Mutating a nanobody against a DUF6854 domain

The target is a DUF6854 domain-containing protein from Reyranella: MTVTVVTRWTTPDAAASTAIAKRSKALWMKNGALDVRLNQIFTGPDTGNWLFIVVFADMAAYAKSFSTVSGSPDLQALLAENAKVGAVMHERMLLVGADI

The starting nanobody, numbered sequentially along its chain: DVQLVESGGGVVQPGGSLRLSCVASGYSLSNYLVGWYRQAPGKEREKVAHILFSVAIDYADSAKGRFTISRDESKNTVYLQMNSLRPEDTAAYYCRAASPDTFAIYWGQGTLVTVSS

Modelled complex:
Amino acid sequence: MTVTVVTRWTTPDAAASTAIAKRSKALWMKNGALDVRLNQIFTGPDTGNWLFIVVFADMAAYAKSFSTVSGSPDLQALLAENAKVGAVMHERMLLVGADI
Amino acid sequence: DVQLVESGGGVVQPGGSLRLSCVASGYSLSNYLVGWYRQAPGKEREKVAHILFSVAIDYADSAKGRFTISRDESKNTVYLQMNSLRPEDTAAYYCRAASPDTFAIYWGQGTLVTVSS
Repeated sequence: MTVTVVTRWTTPDAAASTAIAKRSKALWMKNGALDVRLNQIFTGPDTGNWLFIVVFADMAAYAKSFSTVSGSPDLQALLAENAKVGAVMHERMLLVGADI
Repeated sequence: DVQLVESGGGVVQPGGSLRLSCVASGYSLSNYLVGWYRQAPGKEREKVAHILFSVAIDYADSAKGRFTISRDESKNTVYLQMNSLRPEDTAAYYCRAASPDTFAIYWGQGTLVTVSS
């Protein structure tokens, strides 16, 4: 079953945050992600917020990726850039795919 | 602010066993990437194993087949079961937890394991 990580963000600077997200995508794709997407919420109570979405093949793939990335200088640099831009993470969800 | 508490270290004969425990005071470790590291005198700290939820990963070659990292969710505790201990396993053993939300790294103060031939 796939494992998907979804983080919800606000940002005062969409262009800067999109550039950071592109680099973050490269980091996760290099470290076991099957896919990475950036979506803006178009309707609902959180309209205008951003979702950064990372897909892994299974829980083991996610665990291995997180283990590698969580200690890396590349991740620390991206977190620092997000903070400098004023981007804020409001929610993080780990989703496990259902068989349908 | 997460404070990790290790226990279970001690002095043991070669071939013996020890079980180390790691718990966060007042915090759930359920979704943290938790691991055991060790540092022998005069050496760099090295990874022994990691666990996320119930998935054990990243066993060092020196630990494979002898050590098992596991978790008891009901006790909010991560264990390192160390079997067939050797003098070269003598080290300070540290628990490390990585937050999934902030990626902040927390370390315990360590527990000493001495394998005396």

All structures and binding effects described here are computed rather than measured.

Mutant 1. Modeling suggests that, with Val55Trp + Arg96Pro, the binder loses much of its affinity. Val55 in CDR2 originally packs against target Met59 and Ala60, while Arg96 in CDR3 grazes target Ser70 and Gly71. The mutant cannot be placed reliably on the target. Tryptophan may be too bulky, or proline may distort the base of CDR3, but the two effects cannot be separated.

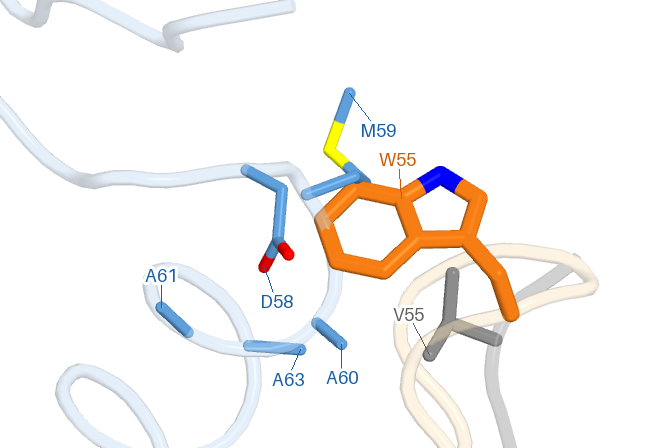
Val55Trp overlaid on the earlier pose near target Met59 and Ala60, with the old side chain gray, the new one orange and target residues blue. Each close-up shows one of several predicted models, with close polar atoms joined by dashes; a bond that most other predictions lack is treated as absent in the text.

Mutant 2. Relative to the current lead, still the starting design, Leu33Asn is predicted to weaken the association greatly. Leu33 in CDR1 rests on Phe66 and Ser67 of a target helix, whereas the mutant has no dependable bound structure. Asparagine is similar in size but polar, so the loss probably reflects a need for hydrophobic contact with the aromatic ring.

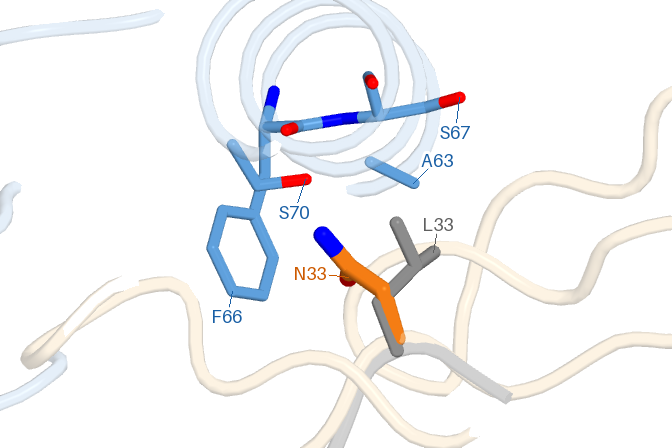
Leu33Asn overlaid on the earlier pose beside target Phe66 and Ser67.

Mutant 3. For Ser30Asp, the prediction is much stronger binding, and this mutant becomes the current lead. Neither residue at this CDR1 position makes lasting contact with the target. Elsewhere, binder Lys47 replaces His50 as hydrogen-bond partner to target Ser67, and His50 gains packing against target Ala63 and Lys64. Binder Val55 leaves target Met59 and Ala60. The benefit appears indirect, and the contacts do not reveal its cause.

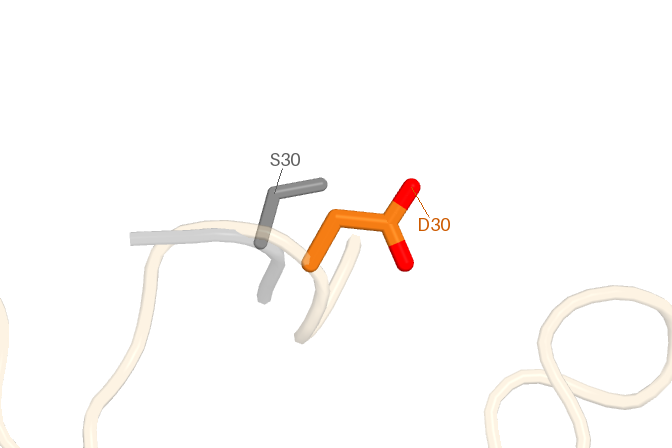
Ser30Asp, with no target residue near enough to draw.

Mutant 4. With Pro100Ile, the interface is expected to become stronger, and the mutation is carried forward. Pro100 in CDR3 packs on target Phe66 and makes a backbone hydrogen bond to target Arg92. Isoleucine keeps both and also reaches target Tyr62, while binder Leu33 gains contact with target Ala63. A branched side chain plausibly covers the two aromatic rings better than proline does.

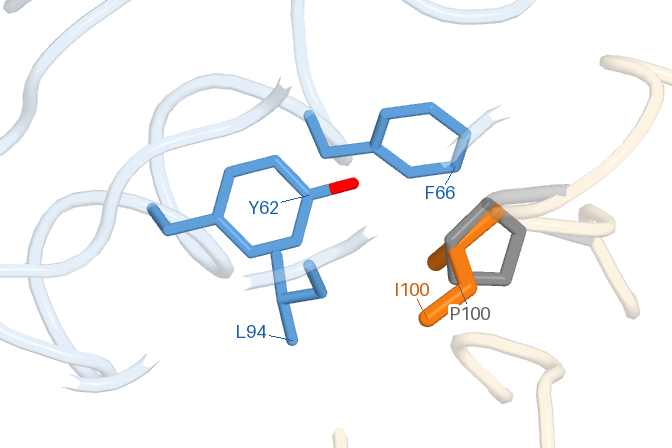
Pro100Ile among target Tyr62, Phe66 and Leu94.

Mutant 5. Modeling of His50Glu + Ala98Leu indicates a large loss of affinity. In CDR2, glutamate exchanges histidine's packing on target Ala63, Lys64 and Ser67 for a hydrogen bond to Ser67. In CDR3, leucine keeps alanine's contact with target Phe66 and extends to Ser70, but binder Arg96 loses its hydrogen bond to that serine's backbone. Either reduced packing at position 50 or crowding at 98 could be responsible.

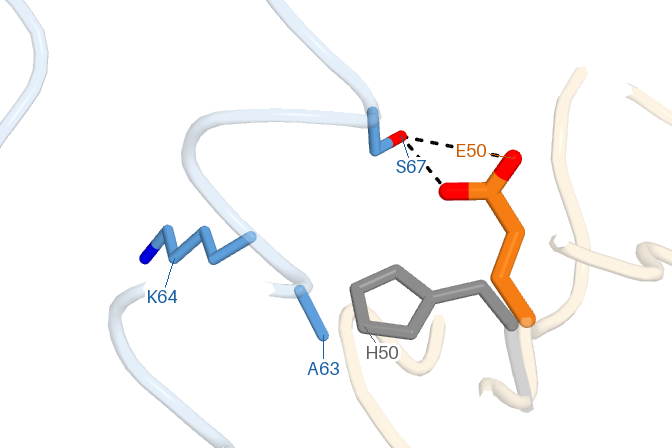
His50Glu beside target Ala63, Lys64 and Ser67.

Mutant 6. Compared with the current lead, Leu33Asp + Ile100Leu gives a far weaker predicted association. Leu100 preserves isoleucine's contacts. Asp33 still touches target Phe66 and Ser67 and adds a hydrogen bond to the serine, but loses target Ala63, as does binder His50. Given mutant 2, a charge beside the aromatic ring is the likelier cause, although the pair does not isolate it.

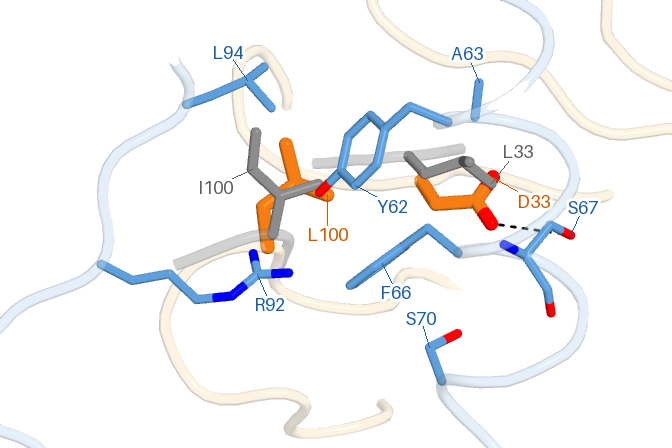
Leu33Asp + Ile100Leu near target Tyr62, Phe66, Ser67 and Arg92.

Mutant 7. Ala98Pro is predicted to reduce binding sharply. Both residues pack on target Phe66, and the only contact lost is between binder His50 and target Lys64. So small a change hardly explains the result. Proline restricts the backbone and removes its amide hydrogen, which may disturb CDR3.

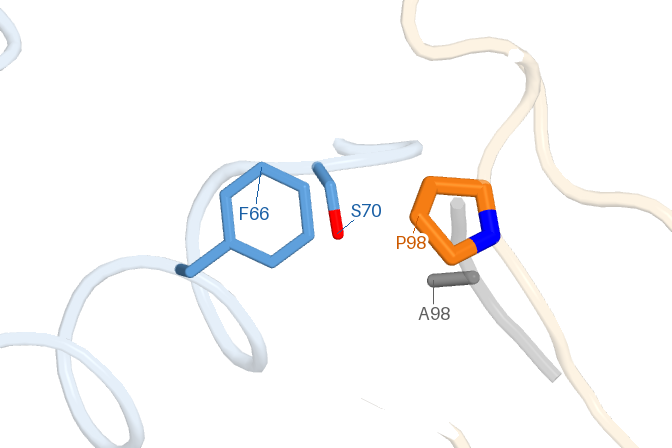
Ala98Pro beside target Phe66 and Ser70.

Mutant 8. Under Leu52Pro, the modeled interface becomes much weaker. Leu52 in CDR2 lies against Tyr62 and Ala63 of the target helix, and no convincing complex forms once it is replaced. Proline probably removes a useful hydrophobic contact and may also distort the loop.

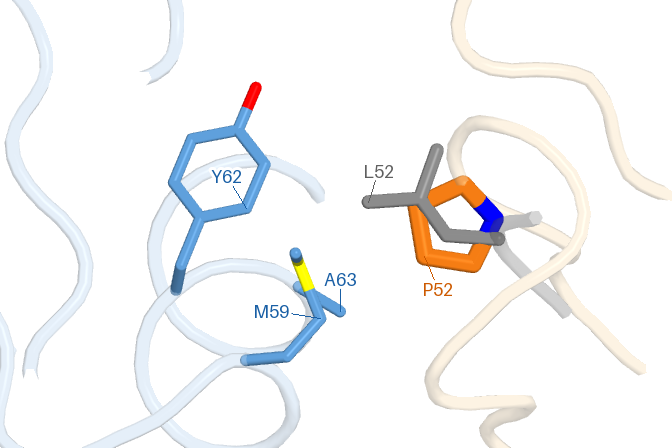
Leu52Pro near target Met59, Tyr62 and Ala63.

Mutant 9. Calculations suggest that Leu52Arg + Asp101Pro costs the binder much of its affinity. Asp101 in CDR3 only brushes target Met89 and Arg92 in the current lead, and the mutant's placement is uncertain. Arginine brings a charge to the largely nonpolar patch that leucine covers, though the new proline may also contribute.

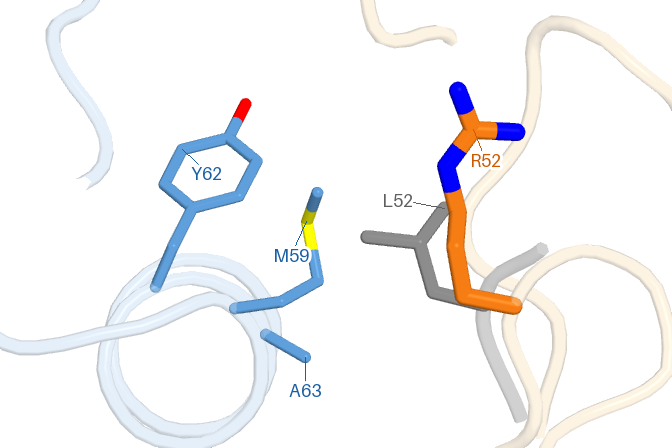
Leu52Arg overlaid on the earlier pose near target Met59, Tyr62 and Ala63.

Mutant 10. Against the current lead, Leu52Lys + Phe103Asn is computed to weaken the association severely. Phe103 in CDR3 nestles among target Phe66, Leu75, Leu79, Met89 and Arg92, a mostly hydrophobic pocket that a small amide would fill poorly. Lysine again puts a charge at position 52. No reliable binding mode emerges, and either mutation could account for that.

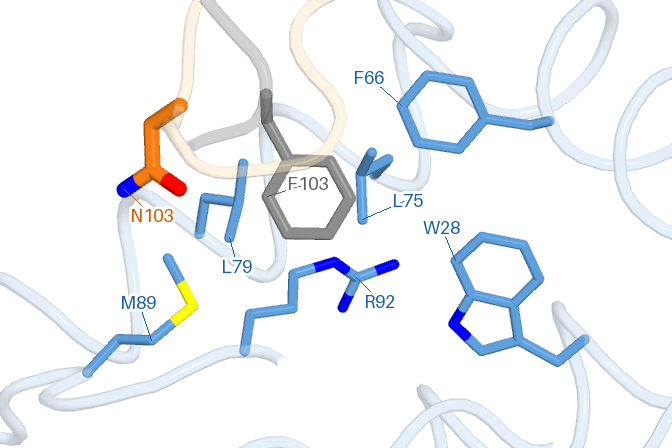
Phe103Asn overlaid on the earlier pose among target Trp28, Phe66, Leu75, Leu79, Met89 and Arg92.

Mutant 11. The prediction for Ile100Thr + Ile105Val is enhanced binding, and both mutations enter the current lead. Threonine, branched like isoleucine, keeps the packing on target Tyr62 and Phe66 and the backbone bond to Arg92. Val105 in CDR3 retains target Ser70 but releases Gly71. Binder Leu52 gains target Met59 and binder Phe103 gains target Trp28, while binder Leu33 loses target Ala63. The smaller side chains may let their neighbors settle more closely, but neither can be credited alone.

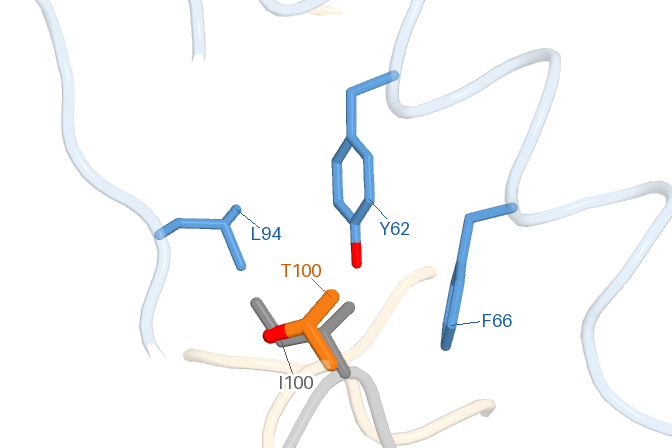
Ile100Thr among target Tyr62, Phe66 and Leu94.

Mutant 12. With Arg96Tyr, the interface is expected to weaken greatly. In the current lead, Arg96 hydrogen-bonds to both the backbone and the side chain of Ser70 in a target loop. Tyrosine merely skims target Ser67 and Ser70, and binder Leu52 loses target Met59. The rigid ring apparently cannot replace arginine's flexible reach and multiple hydrogen-bond donors.

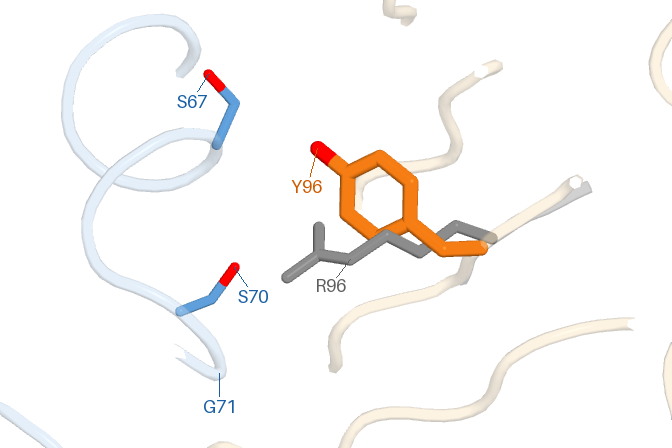
Arg96Tyr near target Ser67, Ser70 and Gly71.

Mutant 13. Modeling suggests that, with His50Phe + Ala98Gly, affinity falls steeply. Histidine here packs only on target Ala63, and phenylalanine adds Lys64 and Ser67. Glycine, however, nearly gives up alanine's contact with target Phe66. Losing that methyl group and loosening CDR3 may outweigh the added packing, or phenylalanine may itself fit poorly.

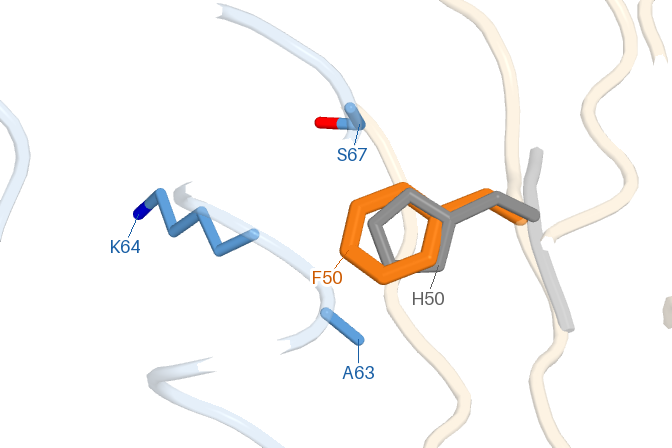
His50Phe beside target Ala63, Lys64 and Ser67.

Mutant 14. Relative to the current lead, Leu33Arg + Asp101Ala is predicted to associate far more weakly, with no trustworthy bound arrangement. Asp101 has only marginal target contacts, whereas Leu33 packs on target Phe66 and Ser67. A long, charged side chain at 33 is therefore the more plausible cause, consistent with the earlier polar replacements.

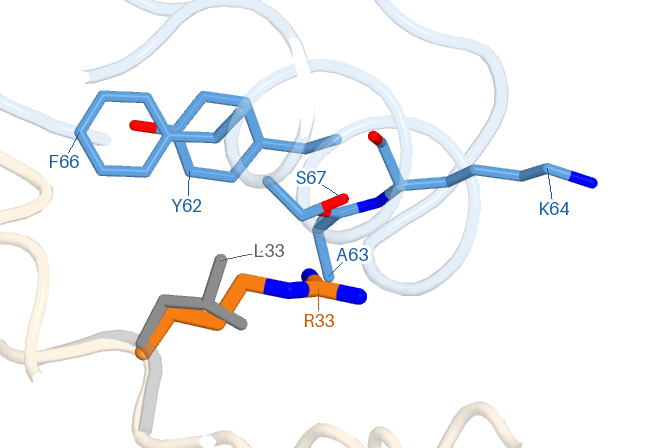
Leu33Arg overlaid on the earlier pose near target Ala63, Phe66 and Ser67.

Mutant 15. For Ser99Thr, the computed result is greatly reduced binding. Serine at this CDR3 position scarcely touches target Phe66, and threonine adds only a glancing contact with target Arg92. However, binder Thr100 loses target Tyr62 and binder Phe103 loses target Trp28. The extra methyl group may shift the loop that presents these residues.

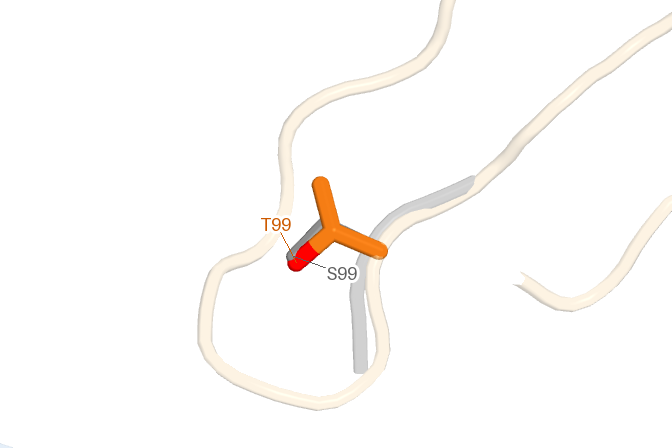
Ser99Thr, with no target residue within drawing range.

Mutant 16. Under Ala98Gln, the predicted interface becomes much weaker. Glutamine keeps the contact with target Phe66 and adds a hydrogen bond to target Ser70. Meanwhile, binder Lys47, His50 and Leu52 lose their links to target Ser67, Ala63 and Met59, respectively. The longer side chain may push the binder out of position.

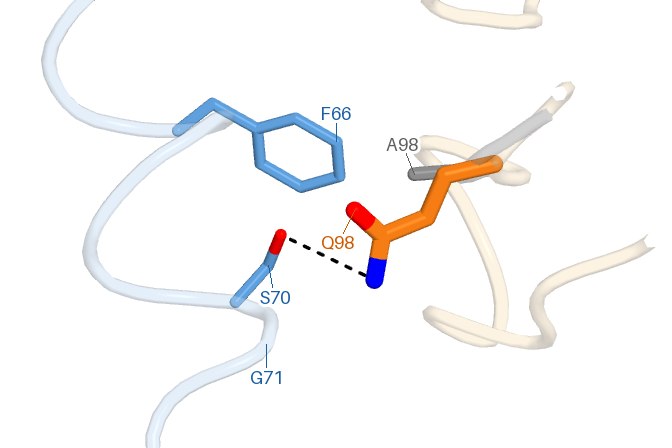
Ala98Gln near target Phe66, Ser70 and Gly71.

The best design overall is mutant 11, which carries Ser30Asp + Pro100Thr + Ile105Val. It has a confidently modeled interface and is predicted to bind far better than the starting nanobody.

Its sequence is: DVQLVESGGGVVQPGGSLRLSCVASGYSLDNYLVGWYRQAPGKEREKVAHILFSVAIDYADSAKGRFTISRDESKNTVYLQMNSLRPEDTAAYYCRAASTDTFAVYWGQGTLVTVSS

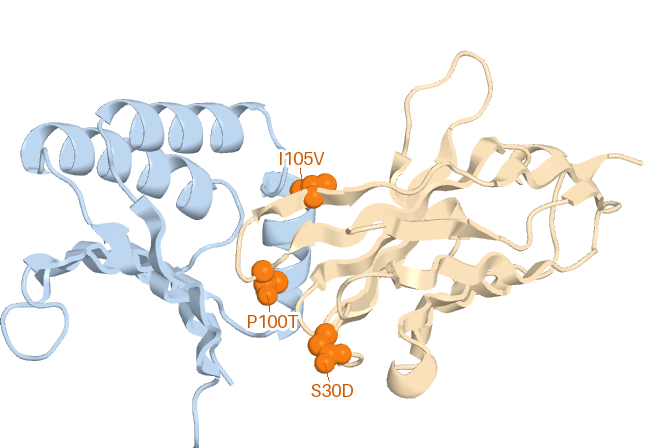
The final complex, with the target pale blue, the binder pale orange and side chains that differ from the start as orange spheres.

The predictions favor a binder that covers the target helix from Met59 to Ser67 with hydrophobic side chains, notably leucines at binder positions 33 and 52. Binder Phe103 fills the pocket beside target Phe66, and binder Phe53 rests on target Met59 and Leu94, although neither is tested alone. Binder position 100 suits a branched residue such as threonine or isoleucine that touches target Tyr62 and Phe66 while its backbone bonds to Arg92. Binder Arg96 and framework Lys47 supply hydrogen bonds to target Ser70 and Ser67, respectively. Also favored in the binder are Asp30, Ala98, Ser99 and, in combination with Thr100, Val105.

The predictions argue against polar or charged residues at binder positions 33 and 52, proline at 52 or 98, tyrosine at 96, and added bulk at 98 or 99. A new hydrogen bond offers little predicted benefit when it comes at the cost of the surrounding packing.